# Mutating a minibinder against O-acetyl-ADP-ribose deacetylase

Our target was O-acetyl-ADP-ribose deacetylase: MKIVQGDITRLDVDAIVNAANGQLAPGGGVCGAIHRAAGSDLAEACAKIGGCPTGEARITPGFDLKARYVIHAVGPVWHGGDSGEDEALAACYRNAIALANENGLRSIAFPAISTGIYGFPPERAATLAVEAAGKALAKHPKVERVIFCCFDDVSAKRHRNALAAYRKQP

We started from this 65-residue minibinder: MSEEFKRLFSEIRALYSEYLAKYGMTPMARNLAKYMIEVAEAASDDEYYLGMKRFLIDVLKELLQ

Predicted structure:
């Protein structure tokens, strides 16, 4: 697992993950940036899928992106922590990596999921992301690289701290 | 400000007021207020801020269900 700081829409990887909404519609934040960079064919492909439940993922072509595919993962809205939000967030990473493996994809890059408007506490989310991705990598040998693509220095530090803690576990 | 900006932001404010009346100033209320301020200060209908307004509405509707 690797942390980079940068623009996920510019990565040359097999798949990038979109922090998607349940309608799979163009949105704000990283979702909006991905749709803008991919061009309007992405929104058209998403419309044909017809939505995605929280915790699940769907795959589309990358269209105008350098990435070959987009994996759309629908993270939870934060309701305070007692509505299954941890499990739903972990499921996003598990299901996205499983979907990459099923499609023969060797590299996948994640943004922070649910930590913007959806309100998931950022440090808790980074810990869950690293743990869930690490467990999923062990189960899915075709996936060789997981990248956490962080927008800013603070997010990158959170993910580096989470990765260091994960690697220290016996 | 465009008529669409006014309509969407008015809906956001109404939903946020309903959330505050029901739940108070939760950590989520503080998080949403931060993005509401960003949207208001930008006063823009470009694709980024249009997407942000839609996300705010969707999240508030879910929290009120």
């Amino acid at each position: 697992m690797k942390i980079v700081q940068g623009d996920i829409t510019r990565l040359d990887v097999d798949a990038i993950v979109n922090a998607a909404n349940g309608q799979l519609a163009p949105g704000g934040g990283v979702c909006g940036a991905i749709h803008r960079a991919a061009g309007s064919d992405l929104a058209e492909a998403c419309a044909k899928i017809g939505g995605c439940p929280t915790g699940e993922a769907r795959i589309t072509p990358g269209f105008d992106l350098k990435a070959r595919y987009v994996i759309h993962a629908v993270g939870p809205v934060w309701h305070g922590g007692d509505s299954g939000e941890d499990e739903a967030l972990a499921a996003c990473y598990r299901n996205a990596i499983a979907l990459a493996n099923e499609n023969g994809l060797r590299s996948i890059a994640f943004p922070a999921i649910s930590t913007g408007i959806y309100g998931f506490p950022p440090e808790r989310a980074a810990t869950l992301a690293v743990e869930a991705a690490g467990k999923a990598l062990a189960k899915h040998p075709k996936v060789e690289r997981v990248i956490f693509c962080c927008f800013d220095d603070v997010s990158a530090k959170r993910h580096r701290n989470a990765l260091a803690a994960y690697r220290k576990q016996p | 400000m465009s008529e669409e900006f006014k309509r969407l932001f008015s809906e956001i404010r109404a939903l946020y007021s309903e959330y505050l009346a029901k739940y108070g100033m939760t950590p989520m209320a503080r998080n949403l207020a931060k993005y509401m301020i960003e949207v208001a200060e930008a006063a823009s209908d470009d694709e980024y801020y249009l997407g942000m307004k839609r996300f705010l509405i969707d999240v508030l509707k879910e929290l009120l269900q």

The site lay mostly in target loops: a glycine run at G27–G29, the stretch G116–G119, and a patch formed by V77, W78 and H79. The binder met them with helices 2 and 3. Every structure and binding outcome here was computed rather than measured.

## Y48→N and L56→I

The modeled complex suggested that Y48→N and L56→I tightened binding relative to the starting design. On helix 3, Y48 had rested against target G29, whereas asparagine hydrogen-bonded to its backbone. Position 56 stayed against target I117, though binder V59 lost that contact. The new bond may have helped, but the mutations were not separated. This candidate became the parent sequence.

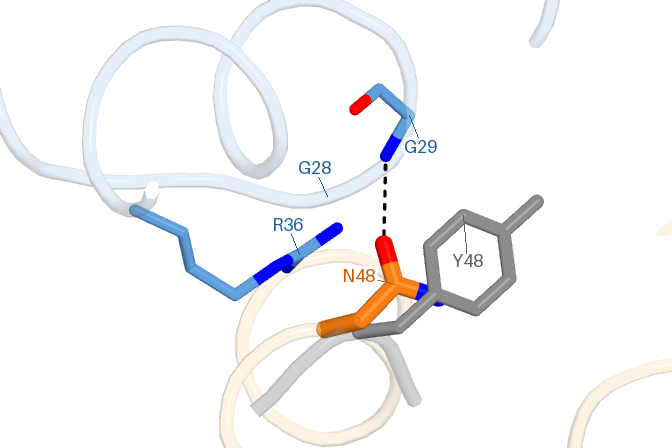
Y48→N near target G28, G29 and R36, with the old side chain gray, the new one orange and target residues blue. Only one of the repeated predictions is pictured each time, with dashes for its possible hydrogen bonds; the text follows the consensus of the predictions, so the two can differ.

## M28→V and E62→W

Together, M28→V and E62→W were predicted to be highly unfavorable for binding. M28 on helix 2 had touched target W78, Y118 and G119, while E62 on helix 3 had hydrogen-bonded to target H79. The candidate could not be placed reliably. Valine's shorter reach and the loss of the carboxylate were both plausible causes.

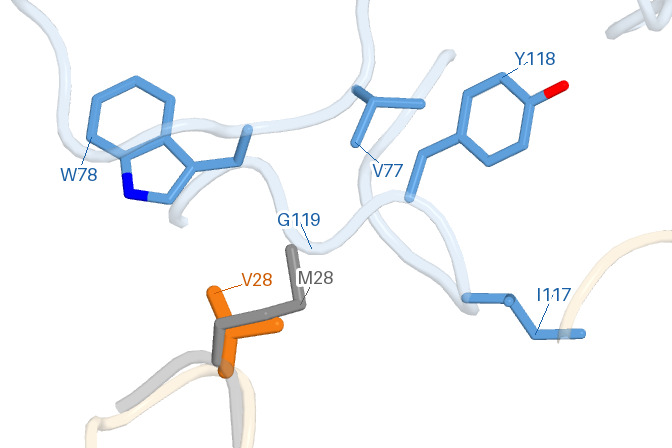
M28→V, laid onto the parent's pose, near target W78, Y118 and G119.

## E62→D

Upon E62→D, the complex was predicted to form less readily. Aspartate kept the hydrogen bond to target H79 and the contact with target V77, but no longer lay against the histidine. Although binder V59 regained target I117, glutamate's extra methylene apparently supplied useful packing.

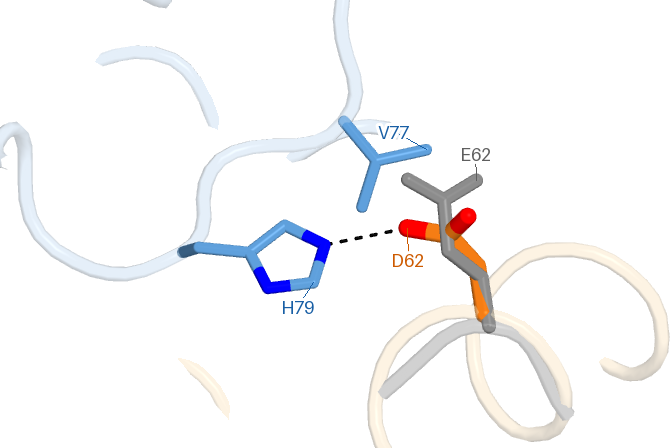
E62→D beside target V77 and H79.

## N31→T and E62→F

With N31→T and E62→F, computed binding came out far weaker than for the parent sequence, and no dependable pose emerged. N31 on helix 2 had hydrogen-bonded to the backbone of target G116 and I117. Threonine may have been too short for that, and phenylalanine could not replace the hydrogen bond to target H79.

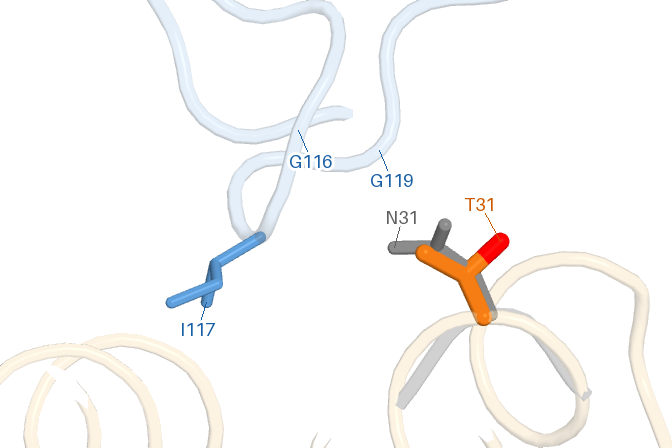
N31→T, laid onto the parent's pose, near target G116, I117 and G119.

## F55→E

Under F55→E, the interface was expected to become stronger. This helix 3 phenylalanine had nestled among target N21, G27, C31 and I117. Glutamate kept the I117 contact and hydrogen-bonded to the backbone of target G28. Glycine loops often present backbone NH groups to anions, which probably explains why an acid suited this spot. We carried E55 forward.

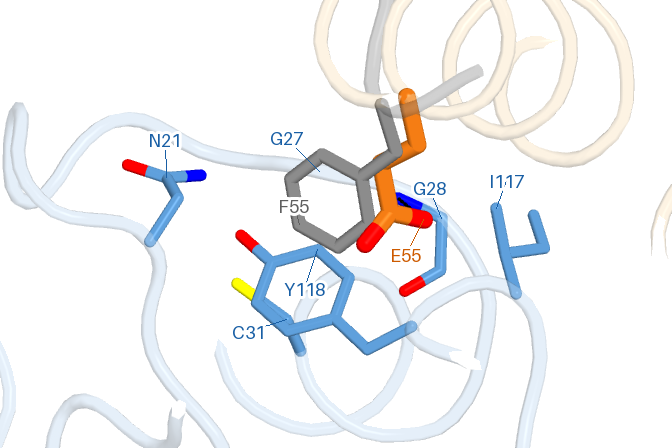
F55→E among target N21, G27, G28, C31 and I117.

## Y35→E, E47→D, N48→G and E55→D

These substitutions sharply reduced predicted affinity, leaving the binder's placement uncertain. Y35 on helix 2 had covered target G116 and I117, and binder E47 had only grazed target R36. Binder N48 and E55 had hydrogen-bonded to the target's glycine run. With a ring removed, an amide lost and both acids shortened, we could not isolate a cause.

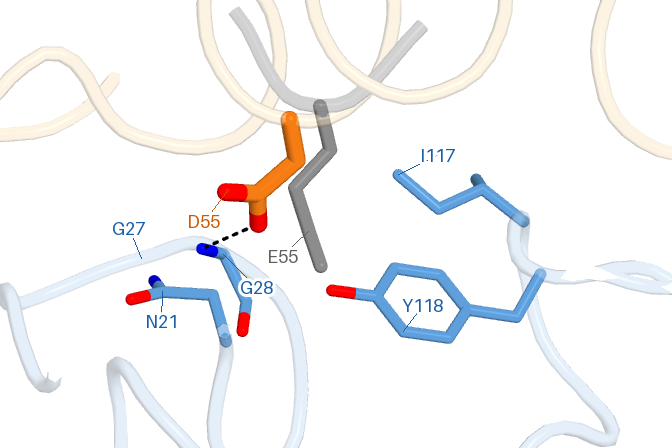
E55→D near target G27, G28 and I117.

## M52→N

Modeling suggested that M52→N greatly loosened binding relative to the parent sequence. M52 on helix 3 had leaned on target I117. Asparagine found no lasting contact, and the binder adopted a different pose. A short polar amide was presumably a poor partner for that hydrophobic side chain.

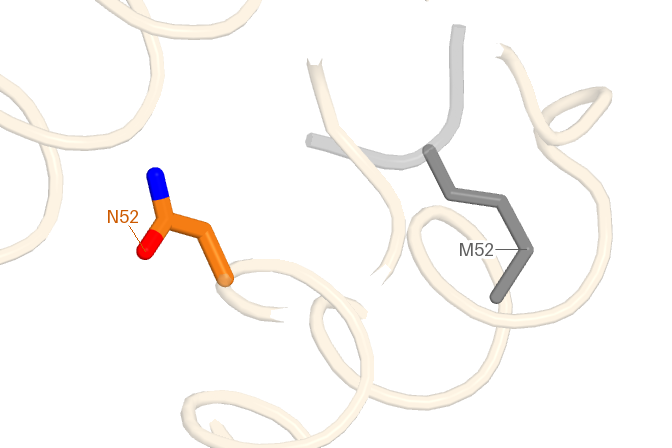
M52→N, with the parent binder laid onto the candidate's pose.

## I56→V, V59→K, E62→M and L63→M

This set was computed to be very unfavorable for binding, and gave no trustworthy pose. Along helix 3, I56 had met target I117, V59 target V77 and Y118, and E62 and L63 target V77 and H79. Putting lysine's charge against a hydrophobic patch may have hurt, as may losing the E62 hydrogen bond.

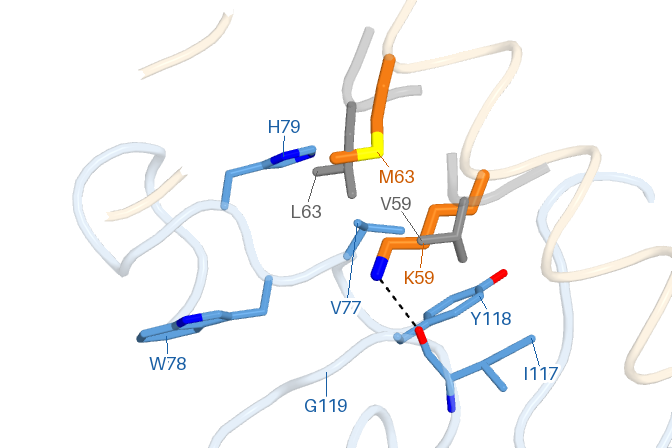
V59→K and L63→M near target V77, H79 and Y118.

## E4→K, E41→K, N48→Y and I56→L

Upon these mutations, the complex was predicted to form about as readily as before. Binder positions 4 and 41 stayed off the interface. Y48 traded a backbone hydrogen bond for packing against target G29, G32 and R36. L56 kept contact with target I117, while binder M52 lost it. Gains and losses may have balanced, and the parent sequence stayed unchanged.

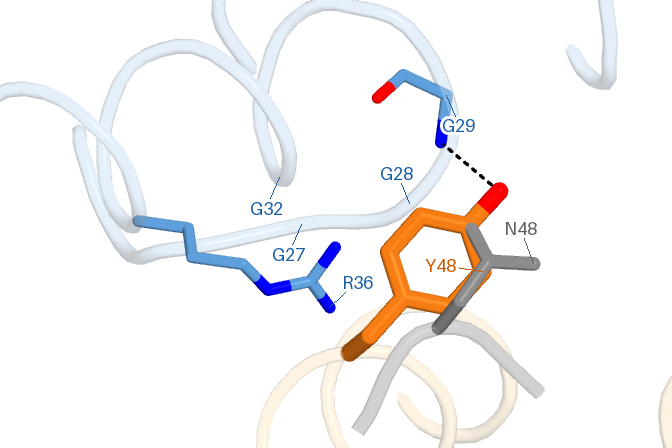
N48→Y beside target G29, G32 and R36.

## M28→Y, G51→Q, I56→F and E62→S

With this combination, modeled binding came out much weaker than for the parent sequence, with no reliable placement. Binder M28 had contacted target W78 and G119, G51 had just brushed target G27 and G28, and I56 had met target I117. Larger side chains may have crowded these loops, while S62 probably could not reach target H79.

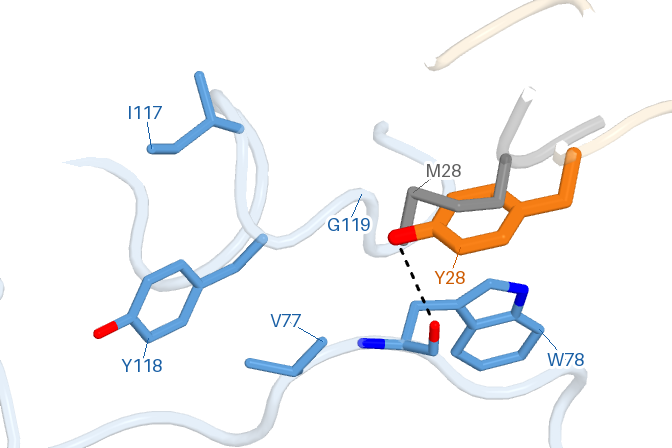
M28→Y near target W78, Y118 and G119.

## Y35→I, M52→W, I56→S and L63→F

Under these mutations, the interface was predicted to become far weaker. Binder Y35, M52 and I56 had all converged on target I117, and L63 had sat against target V77 and H79. No convincing pose remained. Reshaping so much of the hydrophobic surface plausibly spoiled the fit.

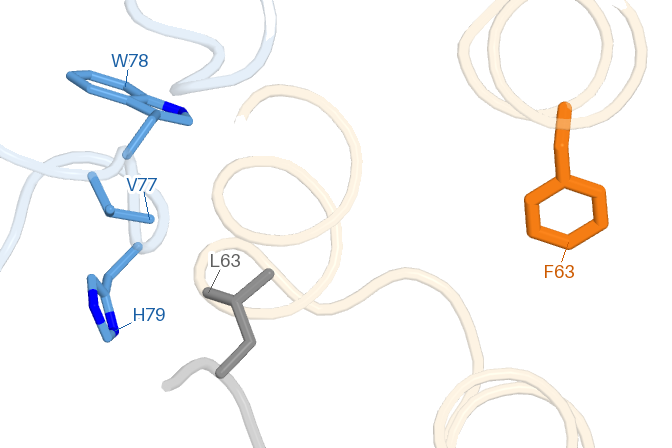
L63→F, laid onto the parent's pose, near target V77, W78 and H79.

## M52→F, E55→A, I56→K and L63→M

These substitutions greatly reduced computed affinity, and the pose was unresolved. Alanine could not make E55's hydrogen bond to target G28, and lysine put a charge where I56 had met target I117. Either may have mattered, as may the altered hydrophobic shapes at binder positions 52 and 63.

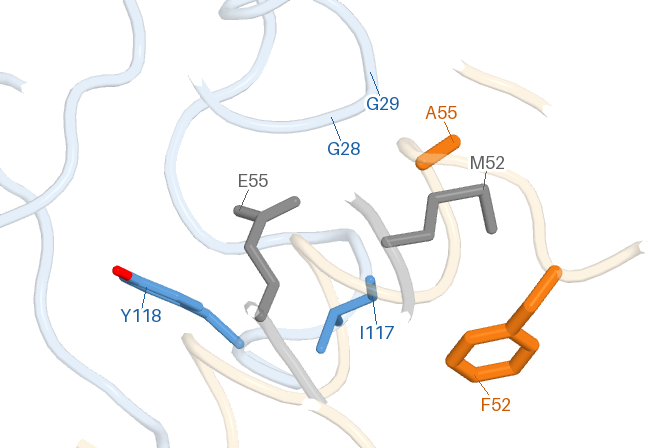
E55→A and M52→F, laid onto the parent's pose, near target G28, G29 and I117.

## Y35→Q

The modeled complex suggested that Y35→Q loosened binding severely. Tyrosine had lain across target G116 and I117, but glutamine held no stable contact, and the pose shifted. This single mutation pointed to the value of a flat ring against that loop.

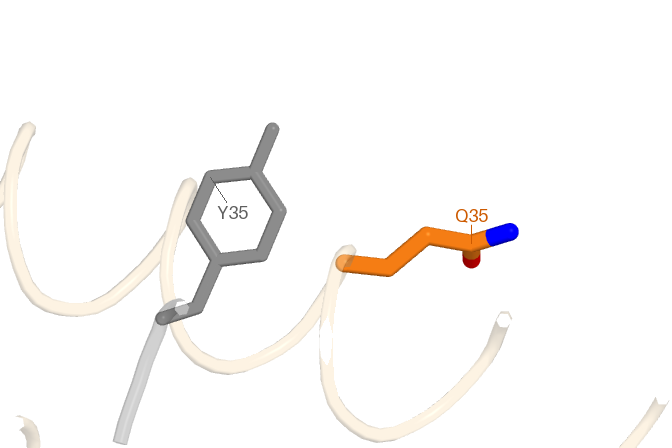
Y35→Q, with the parent binder laid onto the candidate's pose.

## S17→K and M52→N

S17→K with M52→N was predicted to be strongly unfavorable for binding, and the binder found no clear placement. S17 on helix 1 had been outside the interface. Since M52→N had already been damaging alone, losing methionine's packing against target I117 was the likelier explanation.

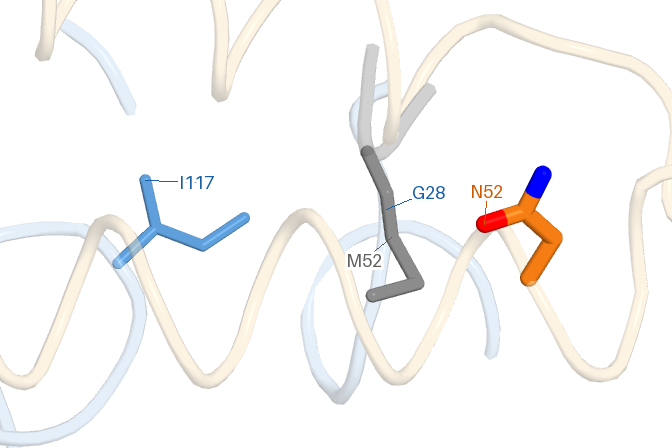
M52→N, laid onto the parent's pose, near target G28 and I117.

## Y35→D

Upon Y35→D, the complex was expected to form far less readily. The ring that had covered target G116 and I117 was gone, and no credible pose appeared. Like glutamine, a small charged aspartate seemed unable to replace an aromatic face.

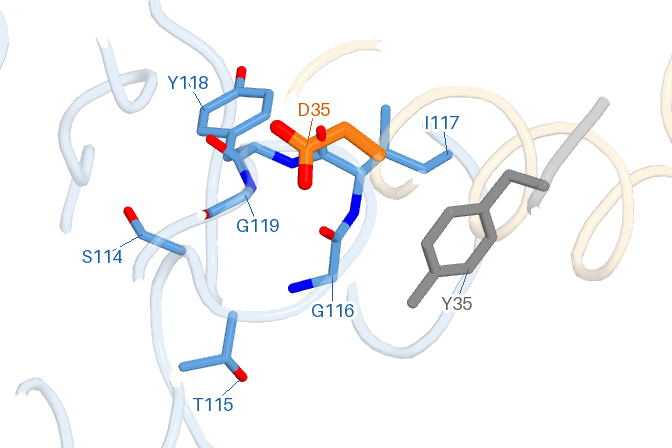
Y35→D, laid onto the parent's pose, beside target S114–G119.

## Y35→H, E41→K, N48→Y and E55→D

With these mutations, predicted binding came out stronger than for the parent sequence. H35 preserved the packing against target G116 and I117, consistent with a preference for a ring. K41 stayed clear of the target, and Y48 rested against target G29 instead of hydrogen-bonding to it. D55 retained the bond to target G28 and the contact with target I117, and also touched target G27. No single mutation could take the credit, and all four were carried forward.

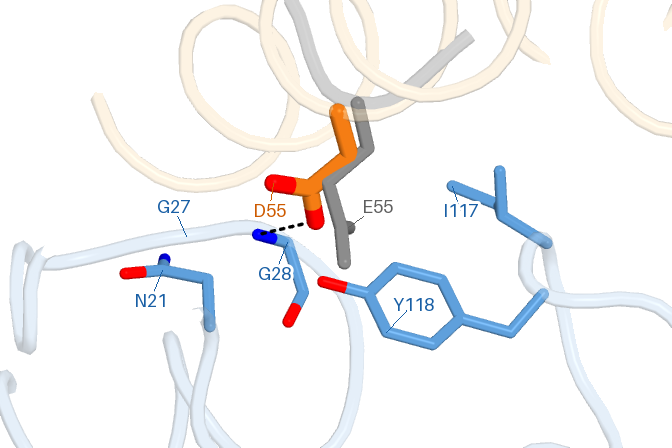
E55→D near target G27, G28 and I117.

## I56→S and E62→D

Under I56→S and E62→D, the modeled interface became much weaker. Serine scarcely reached target I117, where isoleucine had packed. D62 again kept its hydrogen bond to target H79 but lost the packing there. New contacts, from binder L32 to target I117 and binder Y48 to target R36, did not compensate. The drop exceeded that for E62→D alone, suggesting that serine added a cost, although the parent sequence differed.

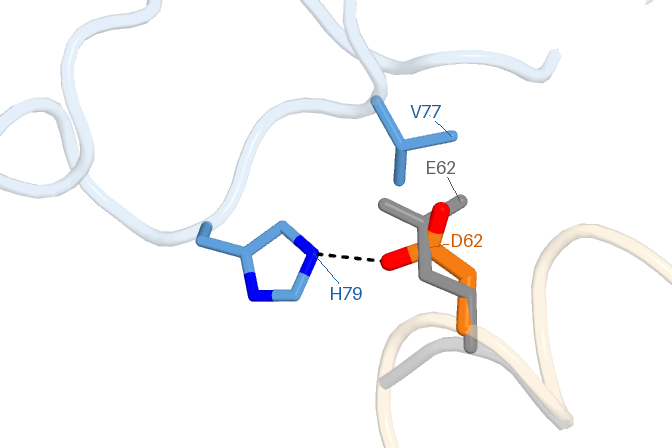
E62→D beside target V77 and H79.

## The resulting design and what the target wanted

The best design combined Y35→H, E41→K, F55→D and L56→I, with position 48 back at tyrosine, and was predicted to bind far better than the start.

Its sequence was: MSEEFKRLFSEIRALYSEYLAKYGMTPMARNLAKHMIEVAKAASDDEYYLGMKRDIIDVLKELLQ

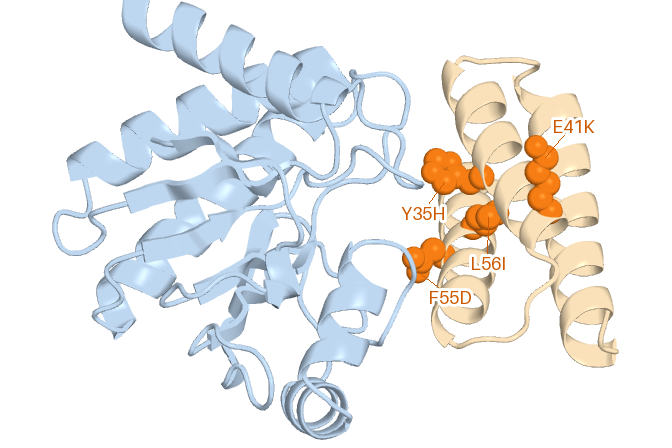
The whole final complex, with the target pale blue, the binder pale orange and side chains that differ from the start as orange spheres.

So what did the predictions favor? First, they favored enclosing target I117 with a ring at binder position 35 (tyrosine or histidine), methionine at 52, and isoleucine or leucine at 56, while binder N31 hydrogen-bonded to that loop's backbone.

Second, they favored an acid at binder position 55, bonding to the backbone of target G28. In the final design, binder G51 also met that residue through a backbone hydrogen bond. Position 48 accepted tyrosine or asparagine.

Third, they favored a full-length glutamate at binder position 62 against target H79. Hydrophobic M28, V59 and L63 covered the target surface around V77 and W78, though these were only changed alongside other residues.

The predictions argued against non-aromatic polar residues at 35, a short amide at 52 and a shorter acid at 62. Less certainly, they also disfavored polar or charged side chains at 56 and 59.